The target is the ribonuclease VapC from Phycicoccus sp. The site considered here is a largely helical surface with adjoining loops, where hydrophobic side chains lie among polar and charged ones.

Target sequence: MTSIVVDTSAVMAIVRAEPGAEWLSRQLRDSDHRLMSSATGLELGIVLESRTTTLTALDAIRSLQIELAPFDEEQFELGLRAWRMYGRGRHPASLNYGDCFTYALAKITGHAILCVGNDFARADLPVLTPPQT

Starting binder, a nanobody (VHH): QVQLVESGGGLVQPGGRLRLSCAASGFTSSILLMQWYRQSPGTERELVAAINMGNGRTDYGDSVKGRFTISRDNAKTTVYLEMNSLKPEDTATYYCSAFSQRWVYWGRGTQVTVSS

Co-folded model of the target and the binder:
Amino acid sequence: MTSIVVDTSAVMAIVRAEPGAEWLSRQLRDSDHRLMSSATGLELGIVLESRTTTLTALDAIRSLQIELAPFDEEQFELGLRAWRMYGRGRHPASLNYGDCFTYALAKITGHAILCVGNDFARADLPVLTPPQT
Amino acid sequence: QVQLVESGGGLVQPGGRLRLSCAASGFTSSILLMQWYRQSPGTERELVAAINMGNGRTDYGDSVKGRFTISRDNAKTTVYLEMNSLKPEDTATYYCSAFSQRWVYWGRGTQVTVSS
């Protein structure tokens, strides 16, 4: 059984067919559970629906079979600690506000993060990101 | 086997028009979204047009609004891209994609070249 935490960047890359979208889709298909913080889900909705009218966040989440996990106080504490250690202006990982939700869920569950870019990899968590060519 | 087959590309003069087709076959789940993307050498893929296969809502890239129209034929599981008033900057490989349960499928692409 393979479980992953899905960041907004992965969903956006898939939906917009950015470089690596096929690779990212294979990781989703090959996983047994796909988790996303409910806070990350809201971020996804804002980003996606600001750019298009053809697909809602719920459509994407349901079609990709992503399970939303509630954001809670423990995750708040983990996210704030992550920002203190790896945040923008503090560390090369340069985590932003939205990254902290994904980080916190990945930290509490112990699962790798499906994402695009290097921010999470420069912190202390395992990542799944498209290989460069 | 799931397939997306693009057709209709070619060489056309500026101001000309083309119609691209993307035929989808072998899908066991309903297709939520079909899209056209394009890519020129040295650039990133760019969304051209999208259509929700369930409700018919469409969206377009800013550079093609008013010139390109996406449409669907659900009976044939096919989408079309009508391209009018073509410009040299529309020169690219055009890819069809289909978003179906947990998987994005891609066609092999069809070349469109706009040149005098």
């Amino acid at each position: 059984m393979t479980s992953i935490v899905v960041d907004t960047s992965a969903v956006m890359a898939i939906v917009r067919a950015e470089p690596g979208a096929e690779w990212l889709s294979r990781q989703l298909r090959d996983s047994d559970h796909r988790l996303m913080s409910s806070a990350t889900g809201l971020e996804l909705g804002i980003v996606l629906e600001s750019r298009t009218t053809t697909l809602t966040a719920l459509d994407a989440i349901r079609s990709l079979q992503i399970e939303l996990a509630p954001f809670d106080e423990e995750q708040f504490e983990l996210g704030l600690r992550a920002w203190r250690m790896y945040g923008r202006g503090r560390h090369p990982a340069s985590l932003n506000y939205g990254d902290c939700f994904t980080y916190a869920l990945a930290k509490i569950t112990g699962h790798a993060i499906l994402c695009v870019g290097n921010d999470f990899a420069r912190a202390d968590l395992p990542v799944l990101t498209p290989p460069q060519t | 086997q799931v397939q997306l087959v693009e057709s209709g590309g070619g060489l056309v003069q500026p101001g000309g028009r083309l119609r691209l087709s993307c035929a989808a076959s072998g899908f066991t789940s309903s297709i939520l979204l079909m899209q056209w993307y394009r890519q020129s050498p040295g650039t990133e893929r760019e969304l051209v047009a999208a259509i929700n296969m369930g409700n018919g809502r469409t969206d377009y890239g800013d550079s093609v609004k008013g010139r390109f129209t996406i449409s669907r034929d659900n009976a044939k599981t096919t989408v079309y891209l009508e391209m009018n008033s073509l410009k040299p900057e529309d020169t690219a490989t055009y890819y069809c994609s289909a978003f179906s349960q947990r998987w994005v499928y891609w066609g092999r692409g069809t070349q469109v070249t706009v040149s005098s």

All structures and binding effects described here are computed, and none is measured. Residues are numbered sequentially along each chain, without an antibody numbering scheme. Each variant is made from and compared with the current lead, initially the starting nanobody.

## Variant 1: Phe99 to Leu and Val104 to Ile

In the binder's CDR3, Phe99 rests against target Ser63 and Leu64, and Val104 against target Ile14. The predicted binding call for mutating them to Leu and Ile, respectively, is a gain, and the variant becomes the current lead.

Leu99 only grazes target Ile14, Val15 and Leu64, while Ile104 keeps Ile14 and adds Ala21. Binder Arg45 gains a hydrogen bond to the target's Ala17 backbone. Isoleucine may fill the hydrophobic patch better, but neither mutation can be credited alone.

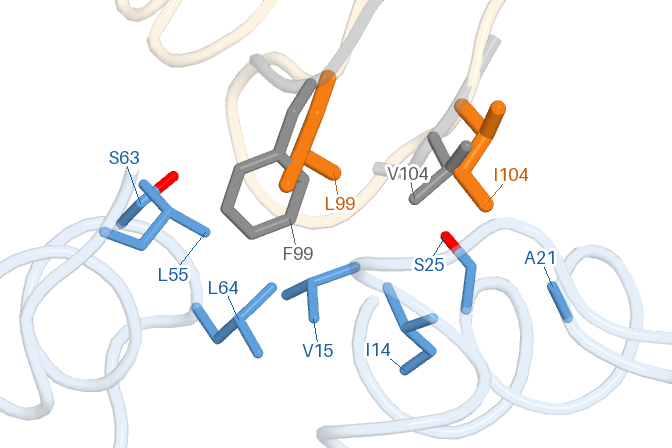
Phe99 to Leu and Val104 to Ile near target Ile14, Val15, Ala21 and Leu64, with old side chains gray, new ones orange and target residues blue. Here and below, any dashes link polar atoms that lie close in one sampled model; only those that persist from model to model count as bonds in the text.

## Variant 2: Arg102 to Met

CDR3 Arg102 lies against target Leu28, Arg29, Arg34, Leu64 and Gln65, hydrogen bonding to Ser25, Gln65 and the Leu28 backbone. The Met variant is annotated as affinity-enhancing in the prediction and is carried forward.

Met102 keeps the same packing partners, and its backbone bonds to target Arg29. It probably preserves the nonpolar reach of arginine while removing repulsion from the nearby positive charge of target Arg34.

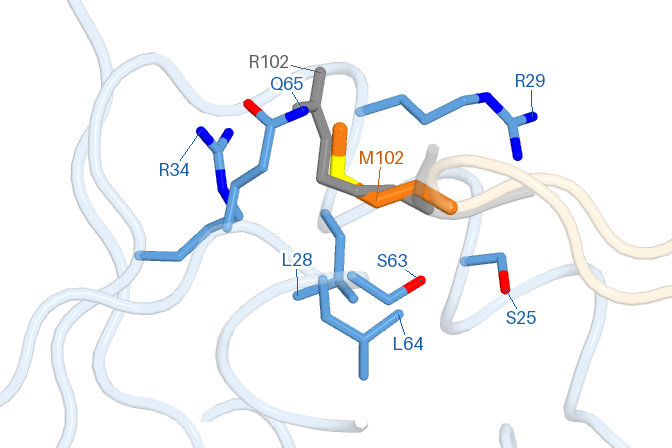
Arg102 to Met among target Leu28, Arg29, Arg34, Leu64 and Gln65.

## Variant 3: Leu33 to Ala

Leu33, in CDR1, contacts target Thr54. With Ala in its place, the computed verdict is a large loss, and Leu33 stays.

Ala33 makes only a glancing contact with target Leu55. A methyl group is probably too short to fill the space against this loop.

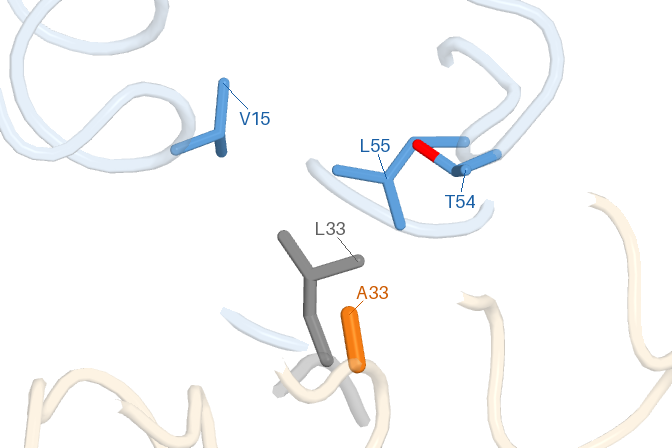
Leu33 to Ala beside target Val15, Thr54 and Leu55.

## Variant 4: Ala50 to Ile

Ala50, in CDR2, is in marginal contact with target Thr54. In short, Ala50 to Ile is predicted to leave binding about the same, and it is not adopted.

Ile50 still only brushes Thr54, while binder Leu33 shifts from target Thr54 to Val15 and Leu55. The added bulk appears to rearrange the packing without improving it.

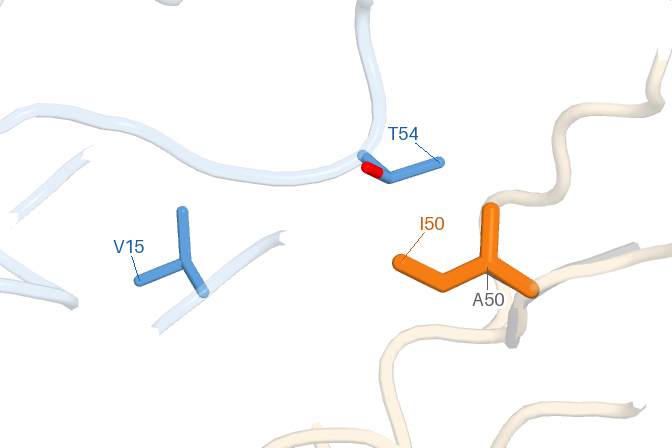
Ala50 to Ile with target Val15 and Thr54.

## Variant 5: Met102 to Phe

Binder Met102 occupies the patch formed by target Leu28, Arg29, Arg34, Leu64 and Gln65. The Phe variant is predicted to lose considerable affinity and is set aside.

Phe102 touches the same residues, but its backbone hydrogen bond moves from target Arg29 to Ser25. A rigid ring may fit less well than flexible methionine, although the contacts hardly explain so large a loss.

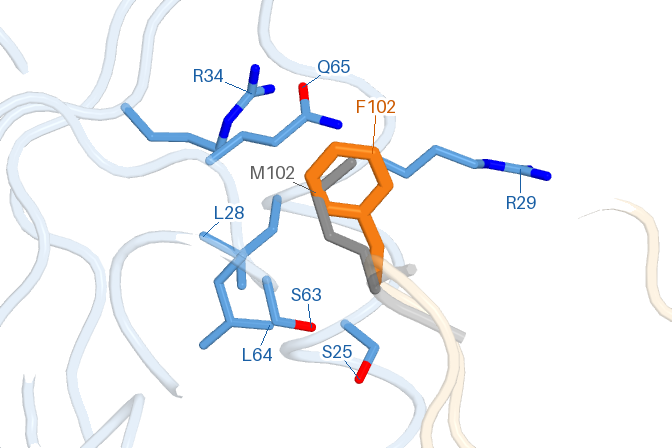
Met102 to Phe among target Ser25, Leu28, Arg29, Arg34 and Leu64.

## Variant 6: Asn52 to Ser and Met102 to Phe

CDR2 Asn52 touches target Thr54 and bonds to its backbone, while CDR3 Met102 sits in the target patch around Leu28 and Leu64. The modelled binding call for Ser52 with Phe102 is a large loss, so neither is kept.

Ser52 preserves the Thr54 interactions, and the Phe102 backbone again bonds to target Ser25. Phe102 alone is already strongly unfavorable, which leaves the effect of serine unresolved.

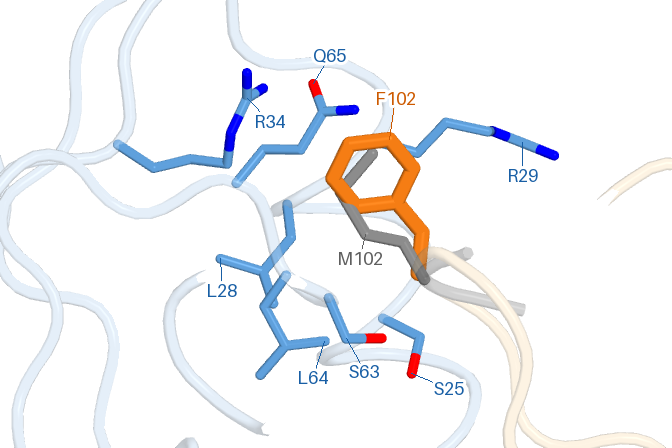
The Met102 to Phe mutation of this pair, with target Ser25, Leu28, Arg29 and Leu64.

## Variant 7: Leu33 to His

Binder Leu33 leans on Thr54 in the target loop. The His variant is annotated as affinity-preserving by computation, and the current lead is unchanged.

His33 lies against target Val15 and Leu55 and hydrogen bonds to the Val15 backbone. That bond may offset the cost of burying a polar ring.

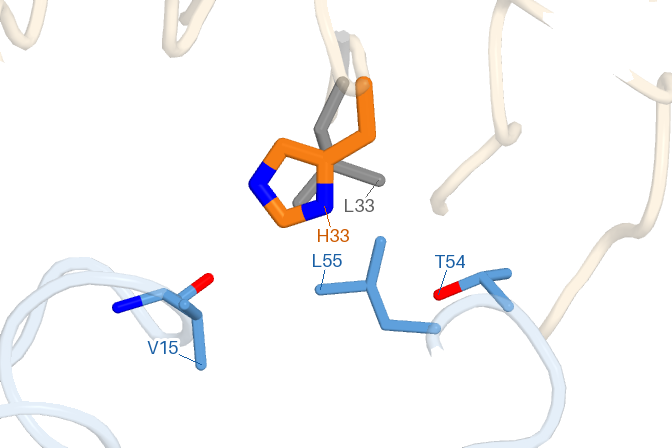
Leu33 to His near target Val15, Thr54 and Leu55.

## Variant 8: Gln101 to Val and Ile104 to Phe

In CDR3, Gln101 skims target Ser63 and Gln65, and Ile104 contacts target Ile14 and Ala21. For Val101 with Phe104, the predicted verdict is a large loss, and both are dropped.

Val101 meets target Gln65, while Phe104 exchanges Ile14 and Ala21 for Ala17. Binder Leu99 also loses target Val15, and binder Met102 loses target Leu28. The ring may be too bulky for the isoleucine's niche, though the mutations are not tested separately.

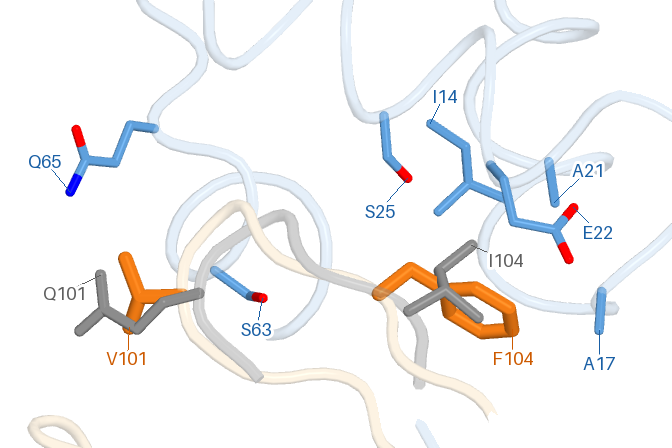
Gln101 to Val and Ile104 to Phe with target Ile14, Ala17, Ala21 and Gln65.

## Variant 9: Met102 to Thr

Binder Met102 spans the target from Leu28 and Arg29 to Arg34, Leu64 and Gln65. In brief, Met102 to Thr is expected to bind worse, and methionine is retained.

Thr102 keeps target Leu28, Arg29 and Leu64 but misses Arg34 and Gln65, and its backbone bond switches to Ser25. The short, branched side chain probably covers too little of the patch.

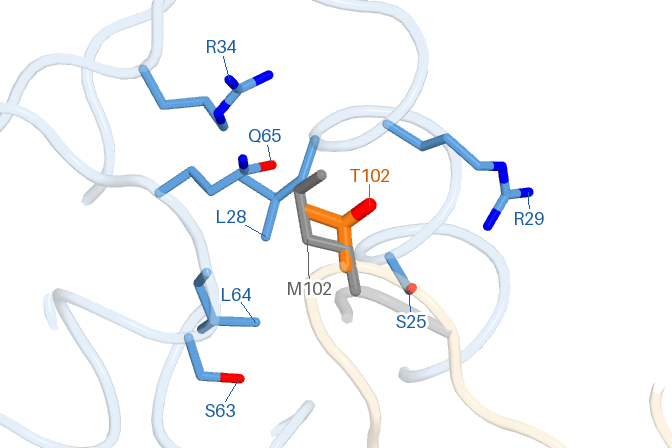
Met102 to Thr among target Leu28, Arg29, Arg34, Leu64 and Gln65.

## Variant 10: Leu33 to Phe

Leu33 of CDR1 presents an aliphatic side chain to target Thr54. The Phe variant loses substantial affinity in the model and is not carried forward.

Phe33 contacts target Val15 and Leu55, and binder Leu99 loses its hold on Val15. Larger than histidine and unable to make its hydrogen bond, phenylalanine may crowd the site without compensation.

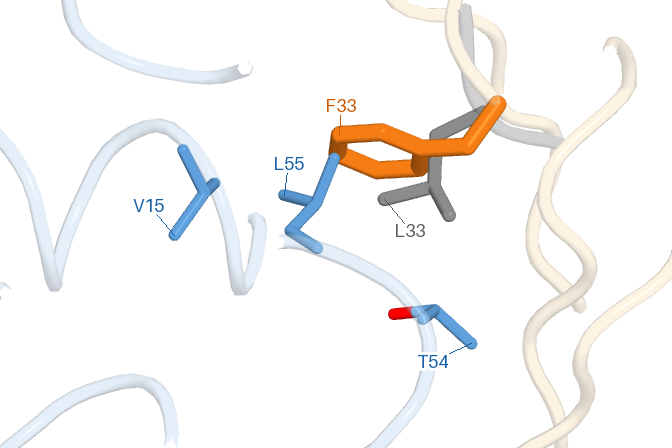
Leu33 to Phe beside target Val15, Thr54 and Leu55.

## Variant 11: Asp59 to Ala

The binder's Asp59, in CDR2, hydrogen bonds to target Thr52. The computed binding call for Asp59 to Ala is a loss, so aspartate stays.

Ala59 touches target Thr52 and Thr53 without that bond, and the backbone bond from binder Thr58 to target Thr53 also disappears. The carboxylate probably helps align CDR2 with this threonine-rich loop.

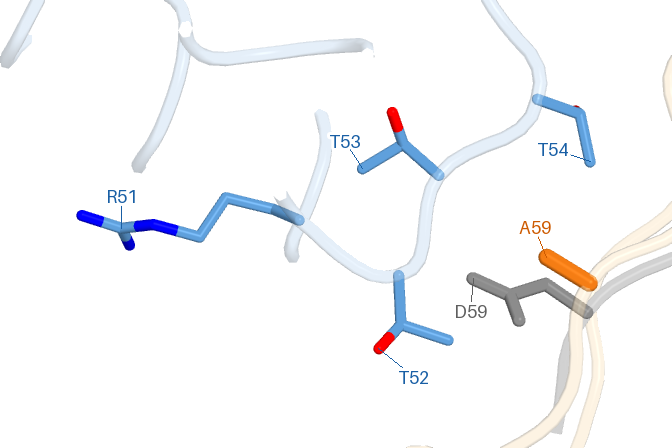
Binder Asp59 to Ala facing target Thr52, Thr53 and Thr54.

## Variant 12: Gln101 to Gly

CDR3 Gln101 has only faint contact with target Ser63 and Gln65. The Gly variant is annotated as affinity-enhancing in the model and becomes the current lead.

The Gly101 backbone hydrogen bonds to target Ser63, while binder Met102 gives up target Gln65. Glycine's conformational freedom may let the main chain settle closer, at the price of a side chain that contributes little.

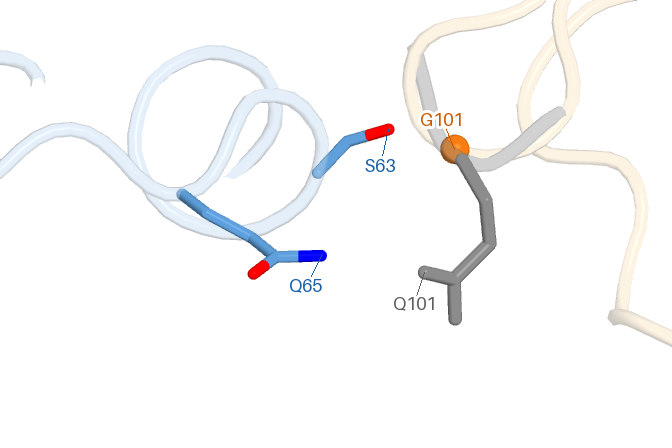
Gln101 to Gly with target Ser63 and Gln65.

## Variant 13: Leu33 to Tyr

In the current lead, Leu33 contacts both Thr54 and Leu55 of the target. With Tyr substituted, the modelled verdict is a large loss, and leucine remains.

Like histidine, Tyr33 touches target Val15 and Leu55 and bonds to the Val15 backbone. As with phenylalanine, however, binder Leu99 loses Val15. The hydrogen bond apparently cannot make up for the larger ring.

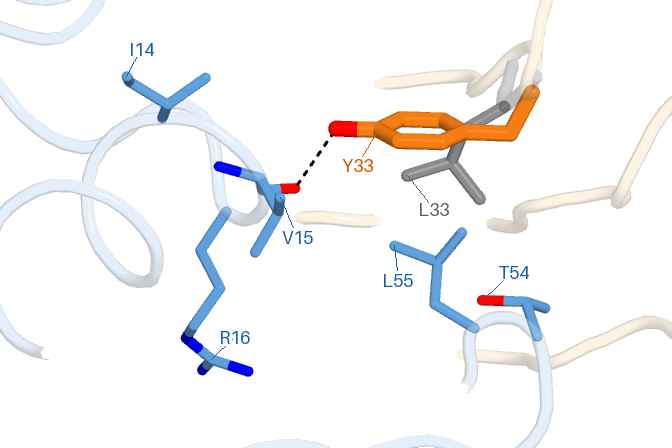
Leu33 to Tyr near target Val15, Thr54 and Leu55.

## Variant 14: Arg57 to Gln and Asp59 to Phe

In CDR2, Arg57 hydrogen bonds to the backbone of target Thr53, and Asp59 to target Thr52. Put briefly, Gln57 with Phe59 is predicted to bind much worse, and the current lead stands.

Both new residues touch the same threonines without bonding to them, and the CDR3 contacts with target Ile14 and Val15 are lost. The loop seems to need polar partners, although each mutation's share is unknown.

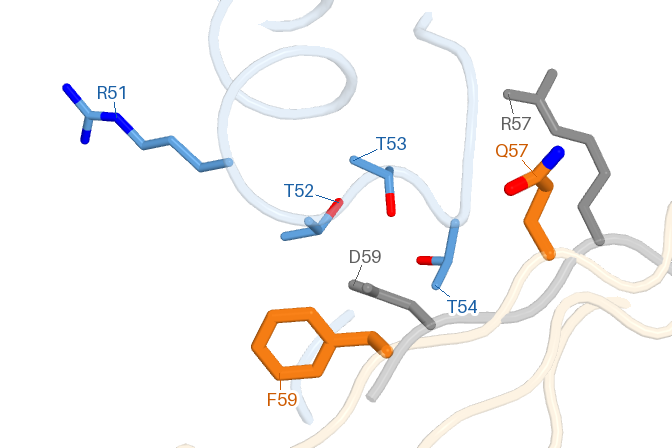
Binder Arg57 to Gln and Asp59 to Phe along target Arg51, Thr52, Thr53 and Thr54.

## Variant 15: Leu99 to Gly and Ile104 to Leu

CDR3 Leu99 covers target Val15, and Ile104 covers target Ile14 and Ala21. The variant with Gly99 and Leu104 loses much of its predicted affinity and is discarded.

Gly99 has no persistent contact with the target, and Leu104 moves to target Ala17 and Glu22. Uncovering the hydrophobic patch is a plausible cause, to which either mutation may contribute.

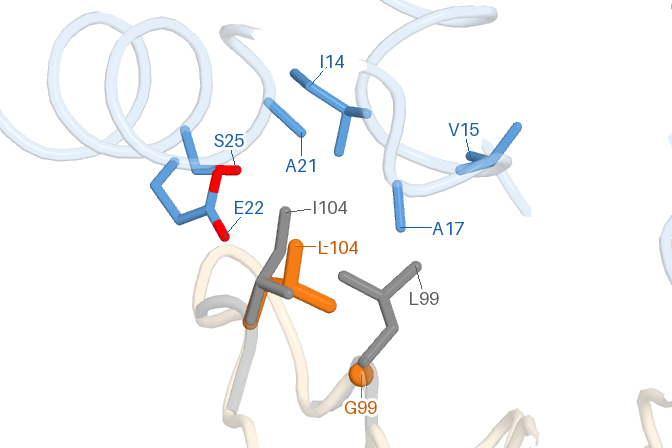
Leu99 to Gly and Ile104 to Leu with target Ile14, Val15, Ala17, Ala21 and Glu22.

## Variant 16: Leu32 to Val

CDR1 Leu32 rests on the target's Leu55 and Asp59. The predicted binding call for Leu32 to Val is a loss, and leucine is kept.

Val32 contacts target Ser63 instead, and binder Gly101 loses its bond to that serine. Valine is probably too short to reach Leu55 and may disturb the neighboring CDR3.

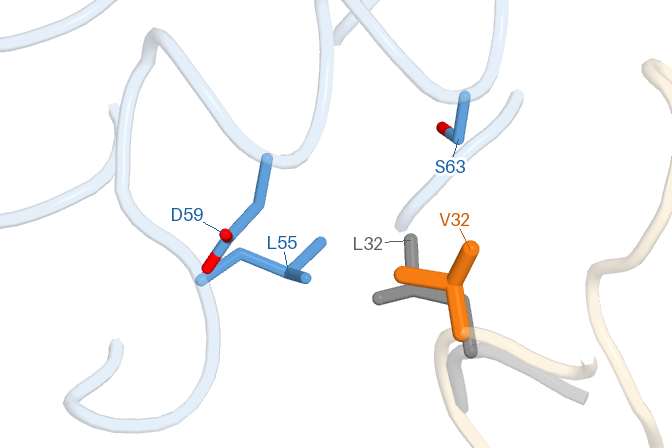
Leu32 to Val beside target Leu55, Asp59 and Ser63.

## Variant 17: Ile104 to Arg

Binder Ile104 sits against target Ile14 and Ala21. The Arg variant is annotated as strongly affinity-lowering in the prediction and is not adopted.

Arg104 bonds to the backbones of target Ile14 and Val15 and touches Ala17, but the original packing is gone. The new bonds probably do not repay placing a charge on a nonpolar surface.

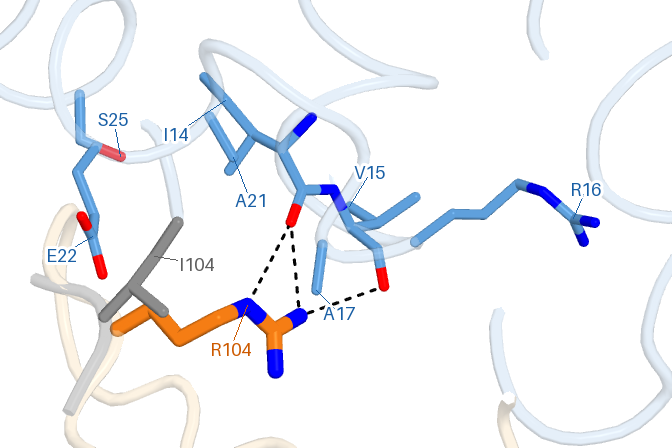
Ile104 to Arg near target Ile14, Val15, Ala17 and Ala21.

## Final design and target preferences

The best design is variant 12, which carries Phe99 to Leu, Gln101 to Gly, Arg102 to Met and Val104 to Ile. It is predicted to bind far better than the starting nanobody, and its interface is modelled with confidence.

Final sequence: QVQLVESGGGLVQPGGRLRLSCAASGFTSSILLMQWYRQSPGTERELVAAINMGNGRTDYGDSVKGRFTISRDNAKTTVYLEMNSLKPEDTATYYCSALSGMWIYWGRGTQVTVSS

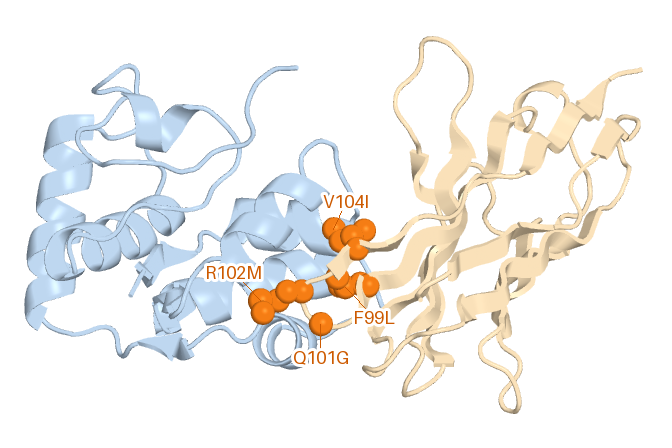
The whole final complex, with the target pale blue, the binder pale orange and side chains that differ from the start as orange spheres.

The predictions favor aliphatic side chains of closely matched size on the target's hydrophobic patches. In CDR3, these are Leu99 on target Val15 and Ile104 on target Ile14 and Ala21, together with a long, flexible, uncharged Met102 among target Leu28, Arg29, Arg34 and Leu64. Glycine suits position 101, where the backbone bonds to target Ser63. In CDR1, leucines at 32 and 33 cover the region around target Leu55, with histidine tolerated at 33.

Hydrogen-bonding partners are favored along the target loop from Thr52 to Thr54, served by binder Asn52, Arg57, Asp59 and the Thr58 backbone, with the most direct evidence for Asp59. Binder Gln35, Tyr37 and Arg45 bond to the target backbone from Val15 to Ala17, and binder Trp103 and Trp106 meet target Arg29 and Glu22, respectively, but these positions are untested.

The predictions disfavor large aromatic rings at binder positions 33 and 102, arginine at 102 and 104, shortened side chains at 32, 33 and 102, and replacing the CDR2 hydrogen bonds with packing alone.